A minibinder for ATP synthase subunit delta

Target, ATP synthase subunit delta from Marinobacter nauticus: MAELTTLARPYAKAVFDAAQDQNAVDQWDQALAFAAQVAADQEVKNILANPGLSEQRKAELFAECFEEPLPEALRNFLLILAENKRLALLPEISALFRLYRADLEKSVHLTIDTAFDLSADEQQKLIDALSKKLERKVELETTVDQSLIGGVIVRTGDLVIDASVRGKLARMARALGS

Starting binder, 75 residues: GKSLKERGEEQMRKLDEYFERKAKEEGLEGEPPSFEEIIKYVIEILFEIFMEEENEKRAESILEAMILLFEYLQQ

This is the structural model for those sequences.
């Protein structure tokens, strides 16, 4: 059950978006990874579980583990986690943050074969729009292949999406068994 | 009958309905990019090109690609 991941996901997305807004994803990644290590430490877990300490005091003690000042927005994020008793989610938050960071840095290689022409401007529009929708860099190669008769074939990695008239006719011919 | 632009808009409504129904059945989860999301995005971008295209024959070719992609999605 990924219940911890479900609880962590909104926090991870929020902190990642904030890091992007400040152009500081690398810095925040390192700080969150350290925070996750601190939160996983057994002595720290015992302190966080101590009912004799207020959540504010727990947050202050947690913040003292950091040797350098945190960016204000990240410090405020950690205080919010402490107030909601969610500091124990930090390992999951860091893992999701790193996943989002890795996804952002990956390029997606797409090949699109069309039965109709695509102008250079239309190719660029596809690249830009796909990059925005996929939230990553897109490397697009296009070809015009009249043998498709109509439609397109989209390839990425091992995935082949054959949405061509040629492909449809081939499937129909097999179904008829002639 | 329906004009070419009306047919394109109808295709986009079908796409929207498909994903609305899928979201209700499966919840709000996704590990992007799924092949279904790639198909969705390509259809959406082709629709933008389609709506700006003034050459009717070329617009029909683009719409045909949108339809075939949606048929693939439904398999």
């Amino acid at each position: 059950m990924a219940e911890l991941t479900t609880l962590a996901r909104p926090y991870a997305k929020a902190v990642f978006d904030a890091a992007q807004d400040q152009n500081a994803v690398d810095q925040w990644d390192q700080a969150l990874a350290f925070a996750a290590q601190v939160a996983a430490d057994q002595e720290v877990k015992n302190i966080l579980a101590n009912p004799g300490l207020s959540e504010q005091r727990k947050a202050e003690l947690f913040a003292e583990c950091f040797e350098e000042p945190l960016p204000e927005a990240l410090r405020n994020f950690l205080l919010i986690l402490a107030e909601n008793k969610r500091l124990a989610l930090l390992p999951e938050i860091s893992a999701l943050f790193r996943l989002y960071r890795a996804d952002l840095e990956k390029s997606v290689h797409l090949t699109i074969d069309t039965a109709f022409d695509l102008s250079a401007d239309e190719q660029q529009k596809l690249i830009d729009a796909l990059s925005k929708k996929l939230e990553r860099k897109v490397e697009l190669e296009t070809t015009v292949d009249q043998s498709l008769i109509g439609g397109v074939i989209v390839r990425t990695g091992d995935l082949v999406i054959d949405a061509s008239v040629r492909g449809k006719l081939a499937r129909m011919a097999r179904a008829l068994g002639s | 009958g329906k004009s070419l632009k009306e047919r394109g808009e109808e295709q986009m409504r079908k796409l929207d309905e498909y994903f609305e129904r899928k979201a209700k059945e499966e919840g709000l989860e996704g590990e992007p990019p799924s092949f279904e999301e790639i198909i969705k995005y390509v259809i959406e971008i082709l629709f933008e090109i389609f709506m700006e295209e003034e050459n009717e024959k070329r617009a029909e070719s683009i719409l045909e690609a949108m339809i075939l992609l949606f048929e693939y999605l439904q398999q």

The site combined a target helix running through E122, K125, L126, L130 and K133, a loop carrying F116, and strands bearing V152, L159, I161 and A163. It offered a largely hydrophobic surface interspersed with charges, which the binder met mainly with its second and third helices. All structures and binding effects here were computed, not measured.

Step 1 paired L68F with F70L. Carrying both, the binder was predicted to attach far less firmly. Binder L68, in the third helix, lay against target A163 and S164, and phenylalanine kept these neighbours while adding V165. Position 70 had no steady contact as either residue, and binder I45 lost target K133. The ring at 68 may have fitted poorly, or F70 may have supported the binder's own fold. Neither mutation was kept.

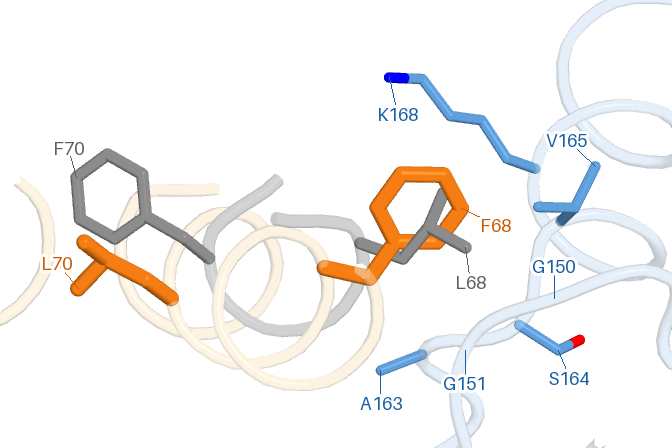
L68F and F70L with target G151, A163, S164, V165 and K168, showing old side chains in gray, new ones in orange and target residues in blue. Each close-up shows one of several predicted models, with close polar atoms joined by dashes; some don't hold up in repeat predictions, and the text doesn't count them.

Step 2 combined E64M and L68F, which made predicted binding much weaker. Binder E64, one turn from L68, had only grazed the target, whereas methionine rested on target G150. F68 added target V165 and K168, but binder E52 lost its salt bridge to target K125, and Y72 lost target D162. Extra contact around the mutations did not make a better interface, and the starting design remained the running best.

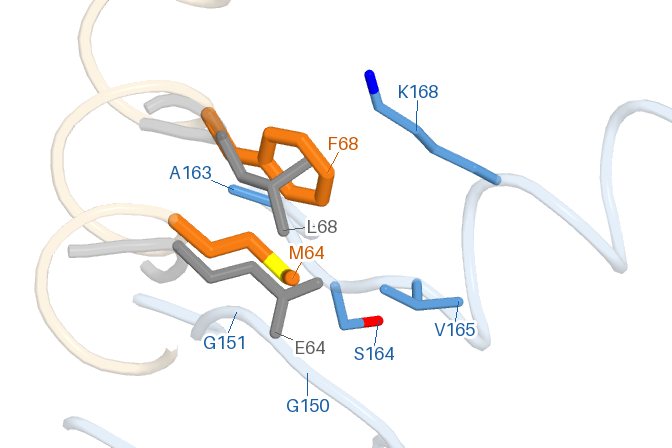
L68F and E64M with target G150, A163, S164, V165 and K168.

Step 3 tried S61Q with L68F, and predicted affinity for the variant went down. Glutamine at 61, in the third helix, touched target F116 as serine had. F68 again reached target V165, and binder I45 again lost target K133. The pair was dropped. Shared by three weaker variants, L68F was the likely liability, perhaps because a rigid ring suited this spot less than leucine, although it was never tested alone.

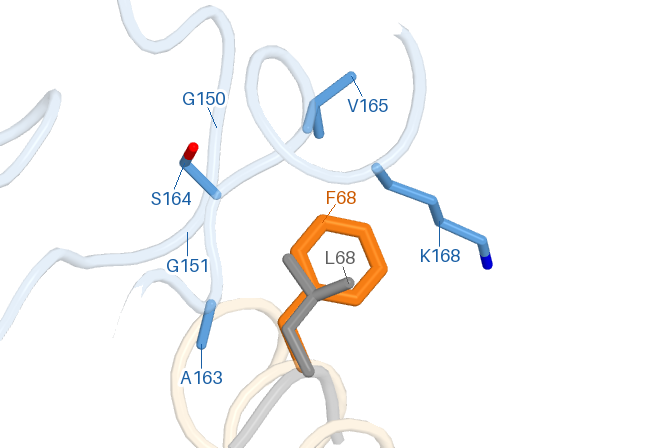
L68F with target A163, S164, V165 and K168.

Step 4 introduced E56Y and S61Q, under which modelled binding was better. Position 56, in the third helix, made no steady target contact before or after. The pose shifted, and Q61 lay against target G151 where serine had met F116. Binder F35 gained target T156, and I49 moved from target E122 to K125 and L126, while E44 and I45 let go of target K133. A more hydrophobic setting for I49 may have helped, but neither mutation could be credited separately. Both were carried forward.

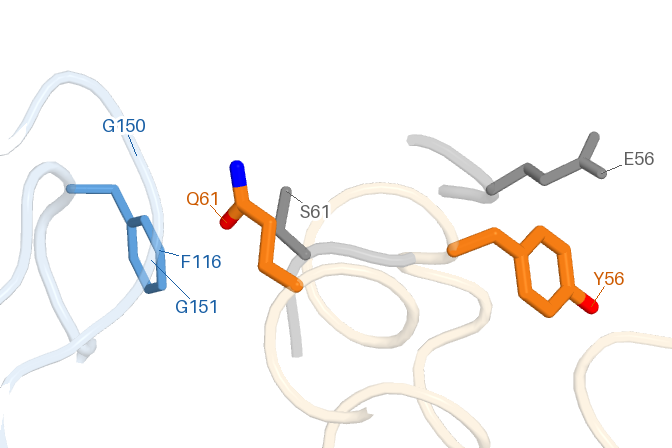
S61Q and E56Y with target F116, G150 and G151, the old binder overlaid on the new pose.

Step 5 set L28R and E64I against the running best, and predicted binding came out far weaker. Binder L28, in a loop, had leaned on target R9, and E64 in this design formed a salt bridge with target K168. Neither replacement held a steady contact, and the pose moved. Arginine may have been repelled by R9, and isoleucine could not pair with a lysine charge and is a poorer helix former. Both were discarded.

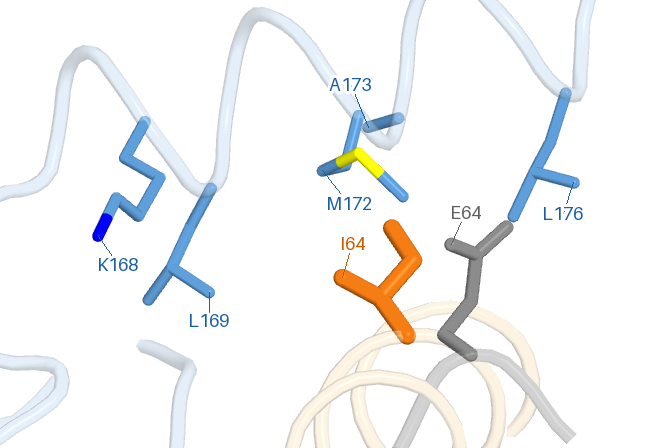
E64I with target K168, L169, M172, A173 and L176.

Step 6 made E26N and I45M, and the binder was expected to attach less firmly. Asparagine removed the salt bridge between E26, in the binder's first helix, and target R9. In the second helix, M45 kept isoleucine's contacts with target L126, A129 and L130 and added K133, while binder V42 and L46 also gained hydrophobic contacts. The lost charge pair, or the cost of ordering a flexible methionine, may have outweighed these gains. The running best stood.

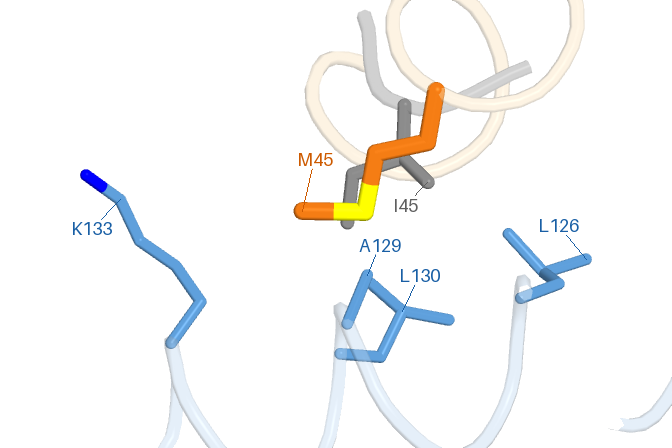
I45M with target L126, A129, L130 and K133.

Step 7 brought in F35W and L46F, which made computed binding far weaker. In the binder's second helix, F35 had sat among target A95, L99, T156, G157 and L159, while L46 lightly brushed target I112, L118 and L126. The variant could not be placed reliably, so its contacts were unknown. Both side chains grew, suggesting that at least one outgrew the available room. Neither was retained.

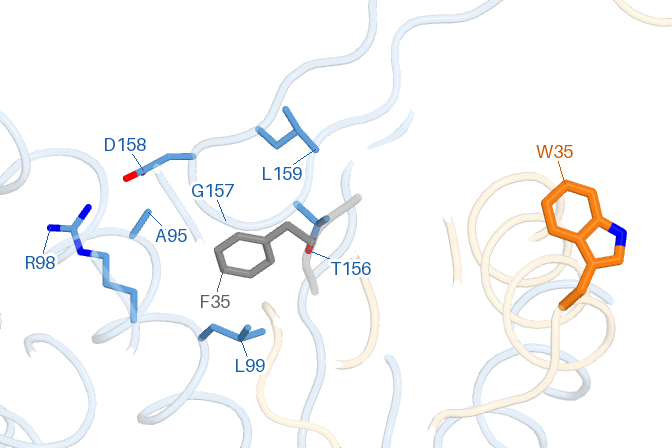
F35W overlaid on the earlier pose, with target A95, L99, T156, G157 and L159.

Step 8 combined I39T and E64M, and predicted affinity went up. Binder I39, in the second helix, had touched target V154, T156, L159 and I161, and the smaller threonine kept only V154 and I161. M64 gave up the salt bridge to target K168 and just skimmed V165. The gains appeared elsewhere: binder E31 hydrogen-bonded to target Y100, P32 met target L99, and F35 reached target V154. Trimming position 39 may have let F35 settle onto the strands, though the two mutations were not separated. Both joined the running best, which also suggested that the salt bridge at 64 was dispensable.

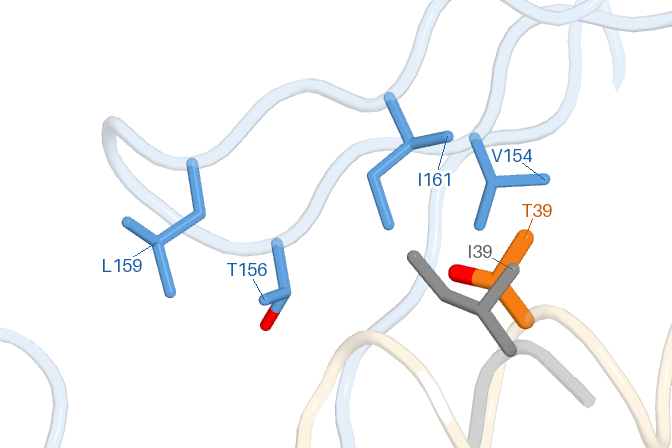
I39T with target V154, T156, L159 and I161.

Step 9 tested F35N and R58I, under which predicted binding was much worse. Binder F35 had covered target V154, R155, T156, L159, V160 and I161. R58, in the third helix, had lain against target F116, hydrogen-bonded to the D117 backbone and formed a salt bridge with E122. No dependable pose emerged. A small polar asparagine probably could not replace the ring, and isoleucine's side chain could make neither of arginine's polar interactions. Either loss might have sufficed, and the pair was rejected.

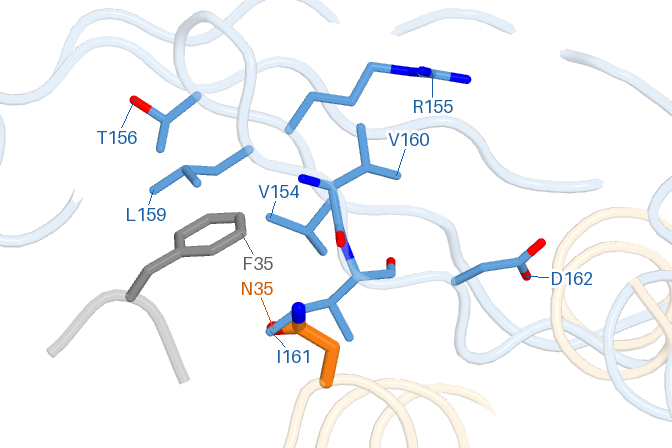
F35N overlaid on the earlier pose, with target V154, R155, T156, L159, V160 and I161.

Step 10 compared Y41Q plus I49F with the running best, and modelled binding was far weaker. Along the binder's second helix, Y41 had rested on target K133 and L134, and I49 on target K125 and L126. The variant's placement was too uncertain to read contacts from. Glutamine plausibly offered too little nonpolar surface at one end of this helix pairing, or phenylalanine too much bulk at the other. Both were set aside.

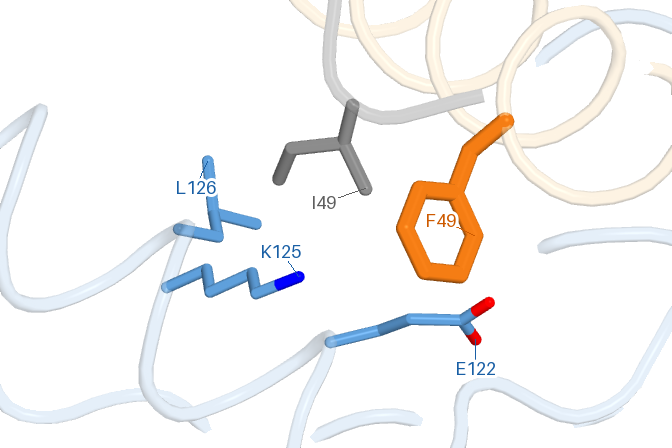
I49F overlaid on the earlier pose, with target E122, K125 and L126.

Step 11 introduced I45Y and Q61D. Carrying them, the binder was predicted to hold far less firmly. Binder I45 had nestled against target L126, A129 and L130, and Q61 by now touched target F116. The pose shifted, neither new residue kept a steady contact, and binder E31 and P32 lost their hold on target Y100 and L99. Tyrosine may have been too large for the space between the helices, while aspartate may have destabilized the third helix. Neither was kept.

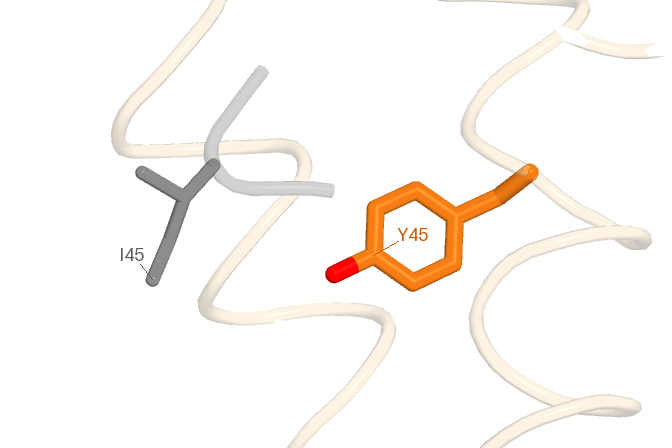
I45Y with the old binder overlaid on the new pose and no target residue near enough to draw.

Step 12 applied E31Q and Q61W, which made predicted binding little different. Q31 lost the hydrogen bond to target Y100, and its loop neighbour P32 lost target L99, Y100 and D103. W61 exchanged target F116 for G150 and V165. Either the tryptophan compensated for the loop, or those loop contacts contributed little. The running best was unchanged.

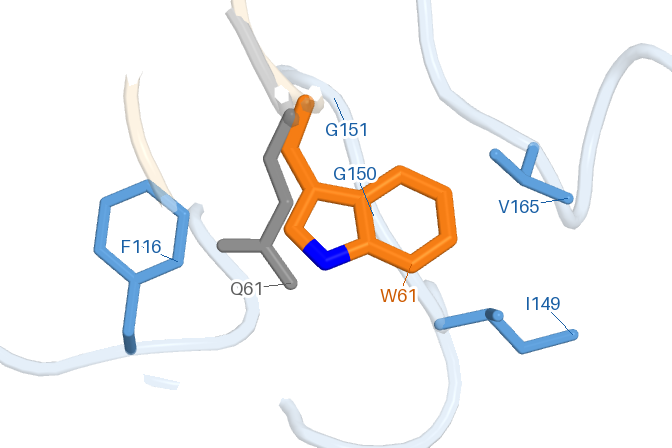
Q61W with target F116, I149, G150, G151 and V165.

Step 13 paired Q61E with Q74T, and predicted affinity stayed about the same. Glutamate, close to glutamine in shape, preserved the contact with target F116. Position 74, near the binder's end, had no steady contact either way. A negative charge at 61 thus seemed tolerable, which pointed toward I45Y in step 11 without clearing aspartate. The pair was not adopted.

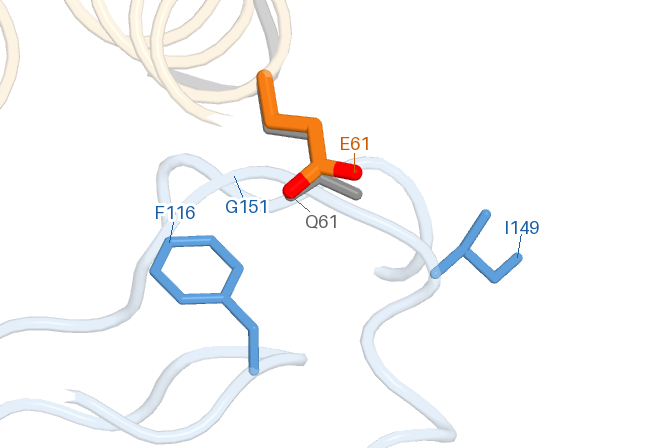
Q61E with target F116, I149 and G151.

Step 14 made S34D and F50W, under which computed binding was far worse. Binder S34, in the loop, had only glanced off target L99, whereas F50, in the second helix, fitted against target F116, L118 and E122. The variant had no trustworthy pose. Crowding by the larger tryptophan was a plausible cause, though the new charge at 34 could not be excluded. Both were dropped.

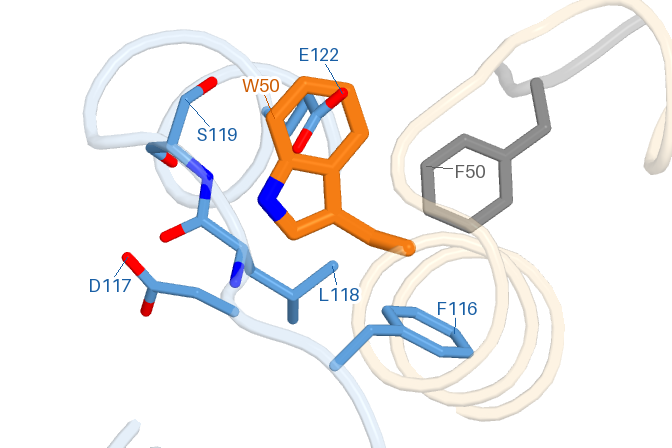
F50W overlaid on the earlier pose, with target F116, D117, L118 and E122.

Step 15 weighed P33V and Y72A against the running best, and predicted binding was roughly equivalent. Valine maintained the binder loop's contact with target L134. Alanine, in the third helix, lost tyrosine's contacts with target M1 and I161, suggesting that these were peripheral unless valine offset the loss. Neither mutation was carried forward.

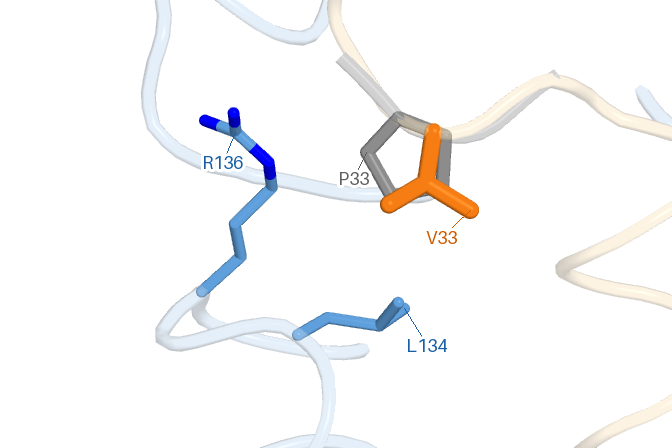
P33V with target L134 and R136.

The overall best was the design from step 8, carrying I39T, E56Y, S61Q and E64M. It was predicted to bind far better than the start, and its interface was modelled with confidence.

Final binder: GKSLKERGEEQMRKLDEYFERKAKEEGLEGEPPSFEEITKYVIEILFEIFMEEENYKRAEQILMAMILLFEYLQQ

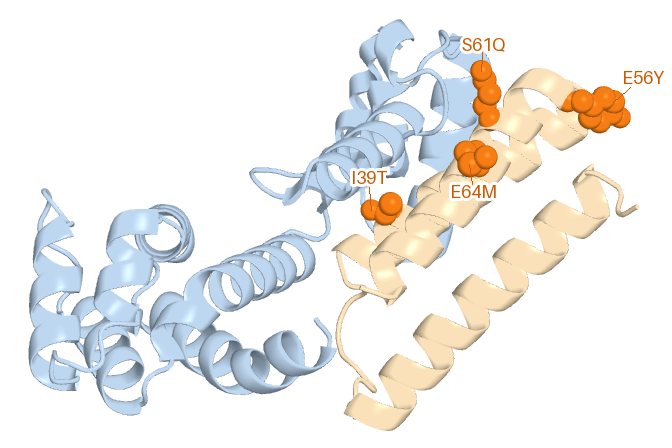
The whole final complex, with the target in pale blue, the binder in pale orange and side chains that differ from the start as orange spheres.

Overall, the predictions favored a closely sized hydrophobic face on the binder's second helix: phenylalanine at 35 on the target strands, tyrosine at 41 and isoleucines at 45 and 49 along the target helix, and phenylalanine at 50 beside target F116 and L118. On the third helix they favored arginine at 58, serving target F116, D117 and E122 at once, and leucine at 68 against target A163 and S164. The smaller threonine at 39 did well alongside methionine at 64, and position 61 accepted glutamine, glutamate or tryptophan. Binder positions 31, 33, 72 and 74 appeared forgiving. Because mutations came in pairs, these individual preferences remained inferences. The changes to avoid were larger aromatics at 35, 45, 46, 49, 50 and 68, polar amides in place of the rings at 35 and 41, removal of R58, and loss of negative charge or addition of positive charge near target R9.